Target: cell wall hydrolase from Sphingomonas lacunae, possibly a single domain of it.

Target sequence: MTPPSIPFPPASSETQLVIRHDSLAALVAATPHREPEDNDLRCLATGVYFESRGEPLDGQLAVANVILNRASSGRFASSACAVLTQPGQFSFVRRGVIPSPSTSAAWRAAVAVARIAREEQWHSPAPGALFFHARHVSPGWARPVVARLGNHIFYR

Starting nanobody, numbered sequentially along the chain: QVQLVETGGGLVQAGGSLRLSCATSGFDLSIWPMGWYRQAPGKERELVASIADDGGTKYADSVKGRFTISRDNAKNTISLEMNSLKPDDTAVYYCNILSMSGGPNDNWGQGTQVTVSS

All structures and binding outcomes here are computational predictions, and none has been measured.

## Trial 1: position 98

The mutation p.Leu98Phe replaces a CDR3 leucine that rests against target Trp141. The modelled interface improves, and this variant becomes the template, the best design so far and the basis for further mutations. Phe98 lies along target Val137, Ser138 and Pro139, suggesting that a broad ring suits this loop. CDR2 also shifts, gaining contacts with target Trp141 but losing a salt bridge to target Arg75.

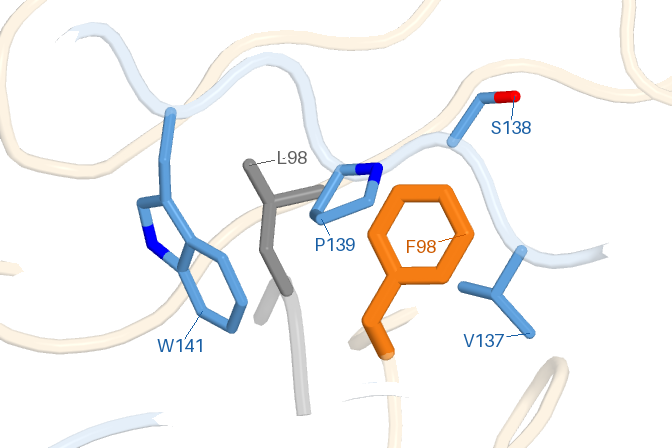
Binder p.Leu98Phe, with the old side chain gray, the new one orange, and target Val137, Ser138, Pro139 and Trp141 blue. These views use one predicted model apiece and draw its polar contacts as dashes; only those that persist from model to model count as bonds in the text.

## Trial 2: position 106

In CDR3, p.Asp106Asn neutralizes a residue that forms a salt bridge with target Arg94. The variant ranks worse than the template and is dropped. Asn106 only grazes the arginine, and since the size is nearly unchanged, the missing charge is the likely cause.

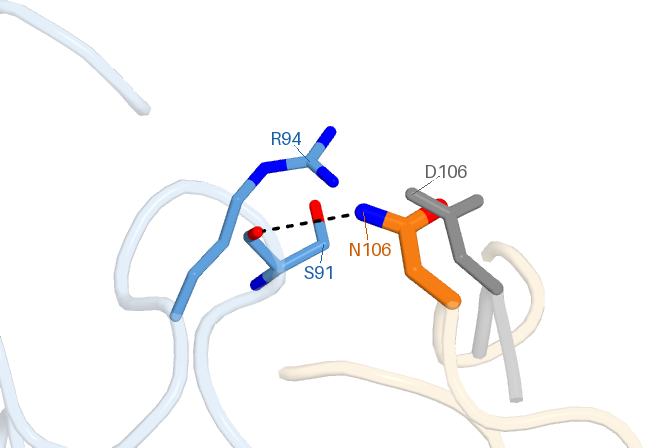
Binder p.Asp106Asn beside target Ser91 and Arg94.

## Trial 3: position 32

With p.Trp32Phe, a smaller ring replaces the CDR1 tryptophan lying against target Arg70, Phe76 and Gln89. Predicted binding is about the same, so the template keeps Trp32. Phe32 retains only the Gln89 contact, though gains elsewhere, including a hydrogen bond from the binder's Phe98 backbone to that glutamine, may compensate.

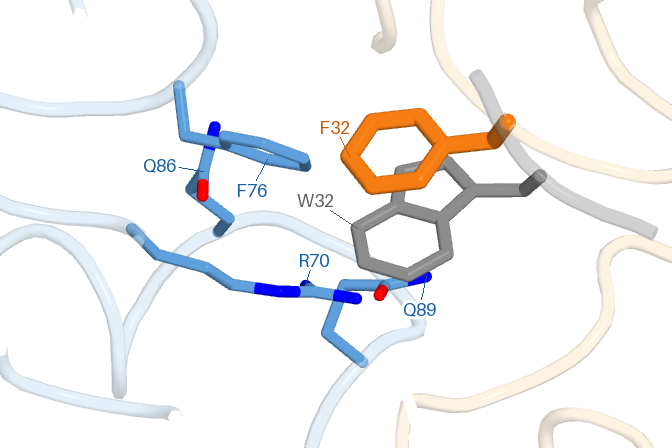
Binder p.Trp32Phe with target Arg70, Phe76, Gln86 and Gln89.

## Trial 4: positions 54 and 58

The pair p.Asp54Asn/p.Lys58Asn alters CDR2. Binder Asp54 contacts target Trp141 and Ala142, hydrogen-bonds to the nearby backbone and forms a salt bridge with target Arg143, while binder Lys58 meets target Gly140. The ranking hardly moves, and neither mutation is kept. Asn54 merely brushes Ala142, and Asn58 still meets Gly140, so these charges appear dispensable, at least together.

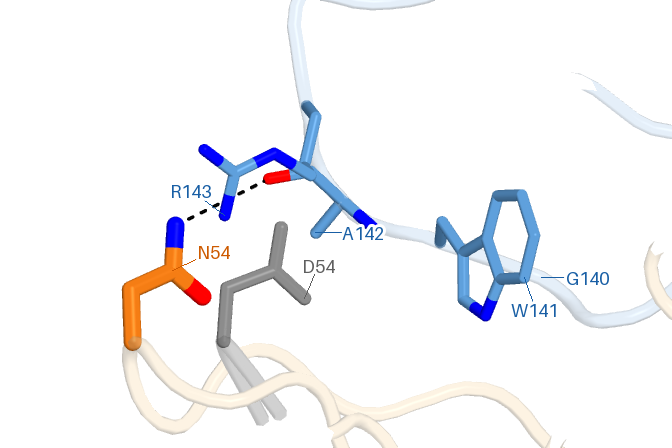
Binder p.Asp54Asn near target Gly140, Trp141, Ala142 and Arg143.

## Trial 5: position 98

The mutation p.Phe98Met puts a flexible chain in place of the ring covering target Val137, Ser138 and Pro139. It is predicted to weaken binding, and Phe98 stays. Met98 touches target Pro139 and Trp141, but probably matches the loop less well than a flat, rigid ring.

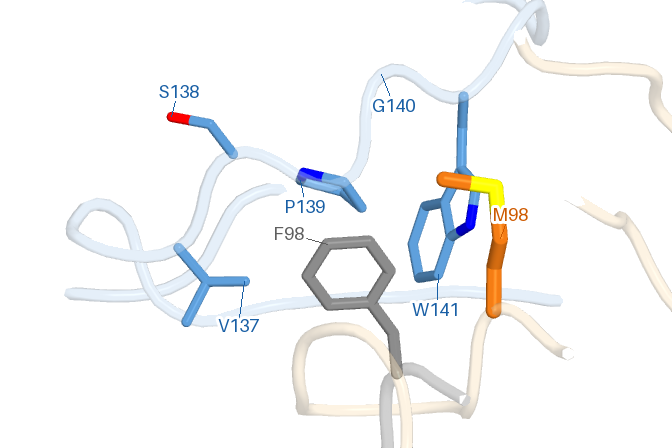
Binder p.Phe98Met along the target loop from Val137 to Trp141.

## Trial 6: position 106

Here p.Asp106Tyr exchanges the salt-bridge partner of target Arg94 for a neutral aromatic residue. The modelled interface deteriorates sharply, leaving the template unchanged. The variant cannot be placed reliably on the target. Charge loss is again a plausible cause, perhaps compounded by bulk.

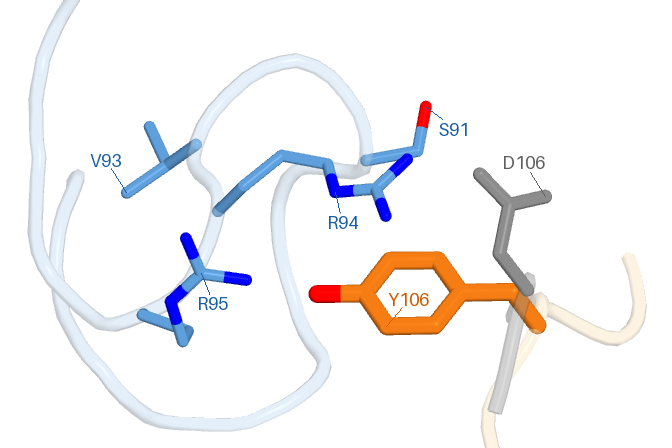
Binder p.Asp106Tyr with target Ser91, Val93, Arg94 and Arg95.

## Trial 7: position 100

In CDR3, p.Met100Glu replaces a methionine that contacts target Arg70, Phe90 and Phe132 and shares a backbone hydrogen bond with target Gln89. The variant is expected to be a much weaker binder and is discarded. No dependable binding geometry emerges, but burying a charge among aromatic residues would probably be costly.

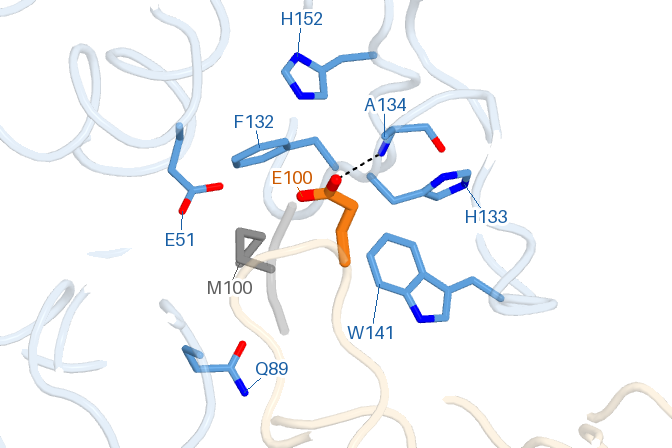
Binder p.Met100Glu amid target residues including Glu51, Gln89 and Phe132.

## Trial 8: position 54

Alone, p.Asp54Asn neutralizes the aspartate that touches target Trp141 and Ala142 and pairs with target Arg143. The design ranks level with the template, which is retained. Asn54 keeps only a faint contact with Ala142, while binder Asp53 gains a salt bridge to target Arg75 that may offset the loss.

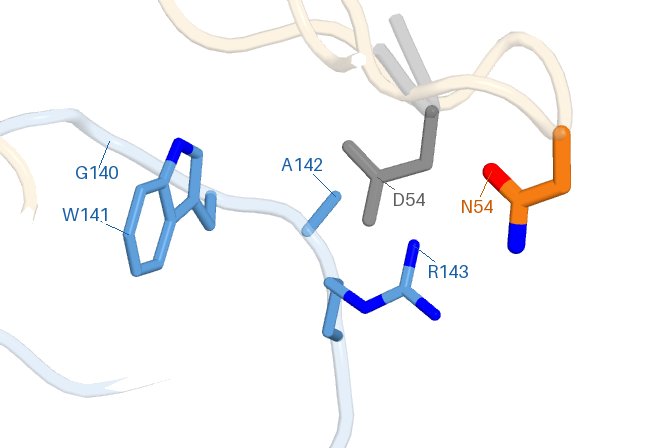
Binder p.Asp54Asn beside the target stretch from Gly140 to Arg143.

## Trial 9: position 100

The mutation p.Met100Ala trims the side chain lying against target Arg70, Phe90 and Phe132 to a methyl group. It is predicted to strengthen binding and enters the template. Ala100 still touches Phe90, and its backbone now hydrogen-bonds to target Phe132 as well as Gln89. A small, neutral residue may let the CDR3 main chain settle closer to the target's strand.

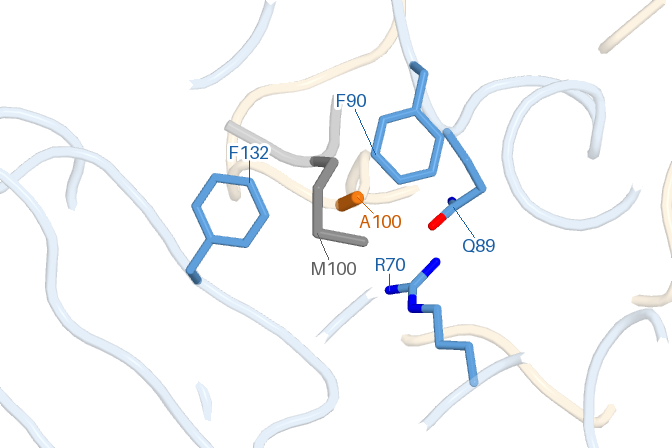
Binder p.Met100Ala with target Arg70, Gln89, Phe90 and Phe132.

## Trial 10: position 31

In CDR1, p.Ile31Thr changes a residue in glancing contact with target Arg75 and Gln86. The variant ranks far worse, so the template keeps Ile31. Thr31 rests against target Phe76, and its backbone hydrogen-bonds to Arg75. These apparent gains do not explain the result.

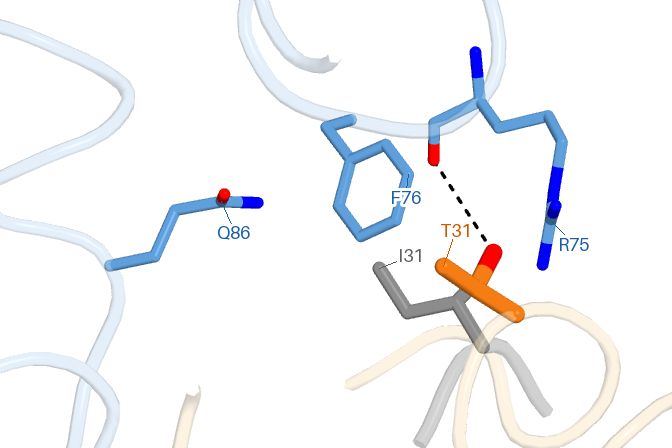
Binder p.Ile31Thr near target Arg75, Phe76 and Gln86.

## Trial 11: position 50

With p.Ser50Gln, a longer side chain replaces the CDR2 serine that hydrogen-bonds to the backbone of target Gly140. Predicted binding weakens greatly, and Ser50 stays. The variant's placement is too uncertain to assign contacts, but glutamine may simply lack room so close to the target's main chain.

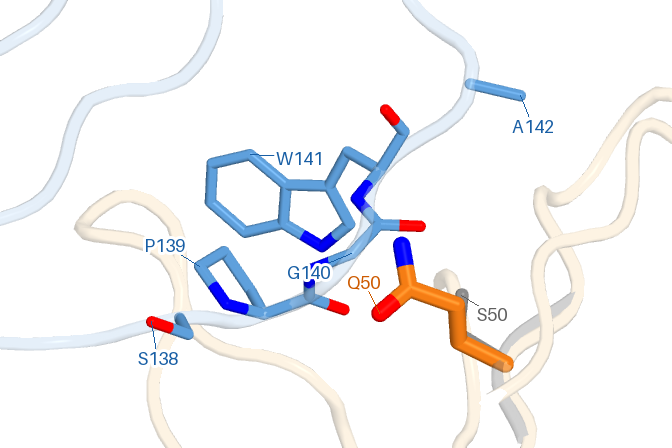
Binder p.Ser50Gln laid onto the template's pose, beside target Ser138 to Ala142.

## Trial 12: positions 102 and 103

The pair p.Gly102Asn/p.Gly103Phe adds side chains in CDR3, where Gly102 shares a backbone hydrogen bond with target Phe132 and Gly103 skims target Val137. The modelled interface deteriorates severely, and both mutations are dropped. No trustworthy arrangement of the complex is found. The loop may need glycine's compactness or flexibility, although the two effects cannot be separated.

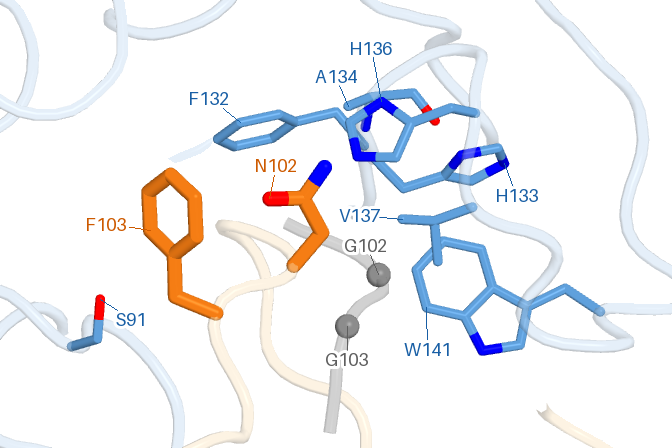
Binder p.Gly102Asn/p.Gly103Phe with target residues including Phe132, His133, Ala134 and Val137.

## Trial 13: position 32

The mutation p.Trp32Phe is now made on the Ala100 template, whose Trp32 contacts target Arg70, Phe76, Gln86, Gln89 and Phe131. The variant is expected to be a stronger binder and becomes the template. Phe32 keeps just Phe76 and Gln89, so the contacts offer no clear explanation. Because the same mutation was neutral in trial 3, its benefit seems to depend on binder Ala100.

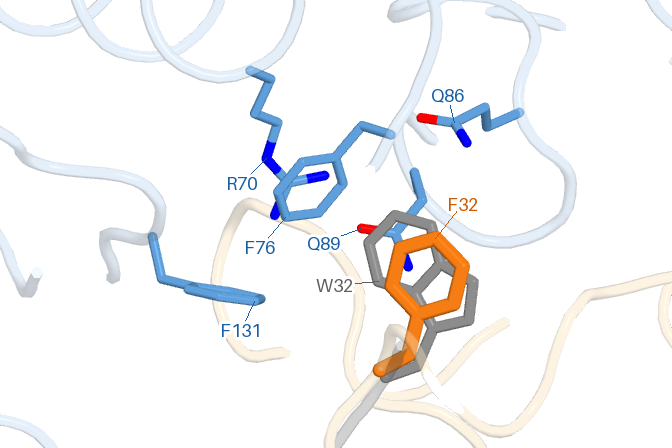
Binder p.Trp32Phe among target Arg70, Phe76, Gln86, Gln89 and Phe131.

## Trial 14: positions 31 and 52

The pair p.Ile31Thr/p.Ala52Ile changes a CDR1 residue now resting on target Phe76 and a CDR2 residue that scarcely reaches target Arg143. The design ranks better, and both mutations join the template. Thr31 keeps the Phe76 contact and hydrogen-bonds with target Arg75, while Ile52 lies against target Trp141 and Arg143. The added nonpolar surface may help, but neither mutation is isolated here, and trial 10 tested Thr31 on a different template.

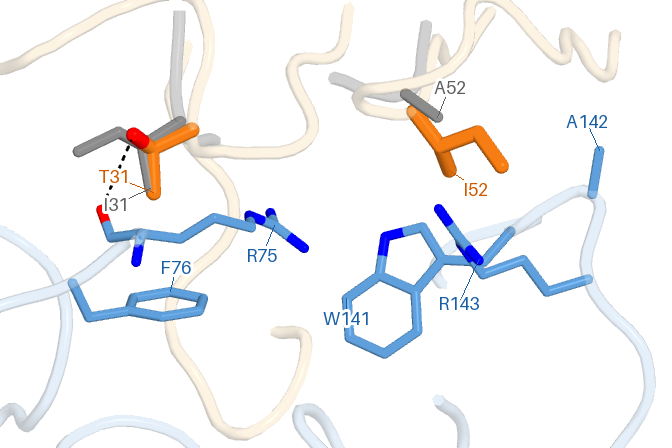
Binder p.Ile31Thr/p.Ala52Ile with target Arg75, Phe76, Trp141, Ala142 and Arg143.

## Trial 15: position 98

With p.Phe98Ile, a branched chain replaces the ring that now contacts target Pro139 and Trp141. Binding is predicted to weaken substantially, so the template keeps Phe98. Ile98 preserves the Trp141 contact and a backbone hydrogen bond to target Gln89, but loses Pro139. Together with leucine and methionine, it suggests that hydrophobicity cannot substitute for the ring's shape.

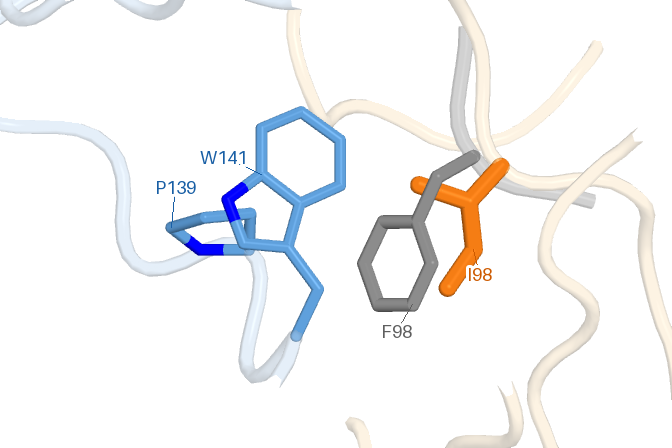
Binder p.Phe98Ile beside target Pro139 and Trp141.

## Trial 16: positions 56 and 100

The pair p.Gly56Ile/p.Ala100Asp alters a CDR2 glycine that brushes target Ala142 and the alanine held against target Gln89, Phe90 and Phe132. The variant ranks much worse and is set aside. Ile56 rests on Ala142, while Asp100 sits near the negative charge of target Glu51, and CDR3 loses its backbone hydrogen bonds to Phe132. Repulsion would also fit the glutamate result in trial 7, though Ile56 may contribute.

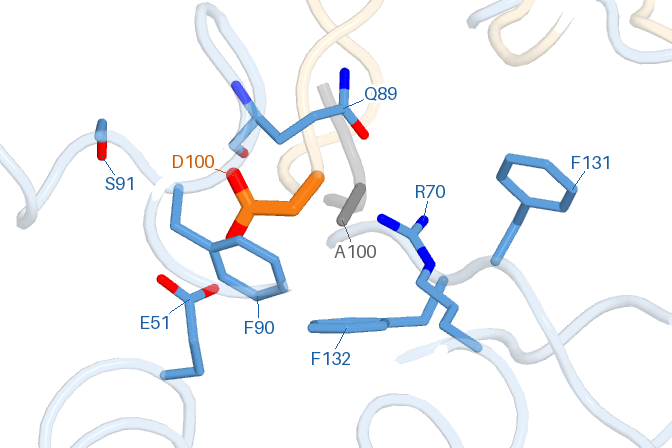
Binder p.Ala100Asp amid target residues including Glu51, Gln89, Phe90 and Phe132.

## Trial 17: position 54

The mutation p.Asp54Ile swaps a salt-bridge partner of target Arg143 for a nonpolar residue. Predicted binding is essentially unchanged, and the template stands. Ile54 makes no consistent target contact, which again suggests that this position contributes little.

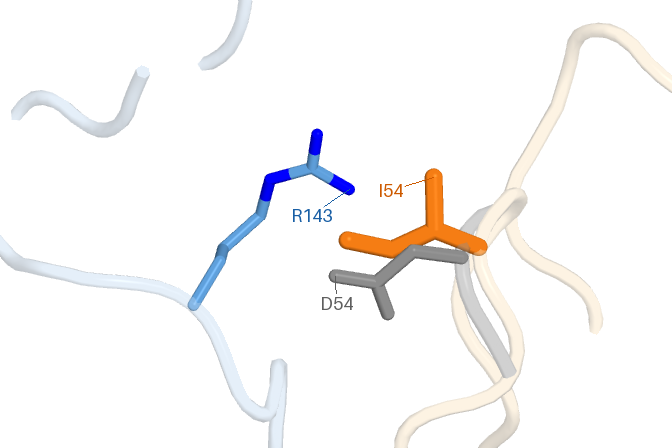
Binder p.Asp54Ile near target Arg143.

## Trial 18: positions 32 and 54

The pair p.Phe32Ile/p.Asp54Gln replaces the ring touching target Phe76 and Gln89 and the aspartate paired with target Arg143. The modelled interface deteriorates greatly, and neither mutation is kept. Ile32 holds Gln89 but loses Phe76, while Gln54 only grazes target Arg75 and Arg143. Given the earlier tolerance at position 54, the lost ring is the likelier cause, though this trial does not isolate it.

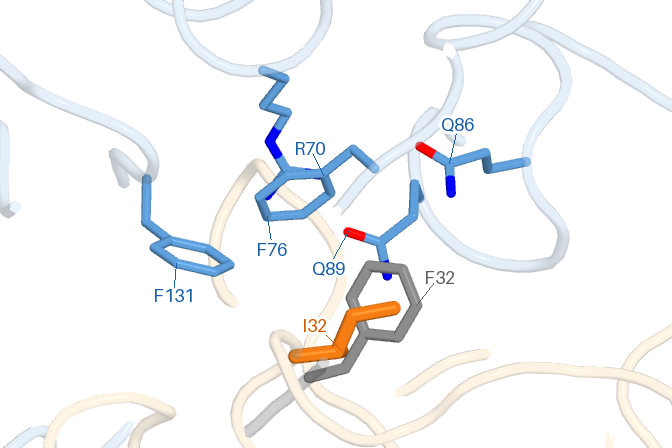
Binder p.Phe32Ile with target Arg70, Phe76, Gln86, Gln89 and Phe131.

## Final design and target preferences

The best design is the template from trial 14, carrying p.Ile31Thr/p.Trp32Phe/p.Ala52Ile/p.Leu98Phe/p.Met100Ala. It ranks far better than the starting nanobody, and its interface is predicted with confidence.

Final sequence: QVQLVETGGGLVQAGGSLRLSCATSGFDLSTFPMGWYRQAPGKERELVASIIDDGGTKYADSVKGRFTISRDNAKNTISLEMNSLKPDDTAVYYCNIFSASGGPNDNWGQGTQVTVSS

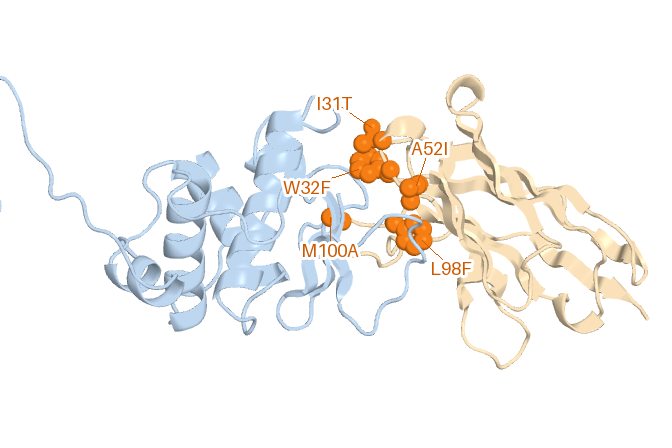
The final complex, with the target pale blue, the binder pale orange and the side chains that differ from the start as orange spheres.

In the binder's CDR3, the predictions favor an aromatic ring at 98 against target Pro139 and Trp141, and a small, neutral residue at 100 whose backbone can bond to target Gln89 and Phe132. They also favor keeping the glycine pair at 102 and 103 and the aspartate at 106, although its salt bridge to target Arg94 is not evident in the final model.

In CDR1, they favor phenylalanine at 32, against target Phe76 and Gln89, once binder Ala100 is present. Binder Thr31 is supported only in combination with Phe32 and Ile52, the latter meeting target Trp141 and Arg143. In CDR2, a small hydrogen-bonding residue at 50 appears to suit the target's backbone, whereas 54 accepts polar or nonpolar replacements.

The predictions argue against acidic residues at binder position 100 near target Glu51, nonaromatic residues at 98 and probably 32, loss of charge at 106, and added bulk at 50 or across the glycine pair.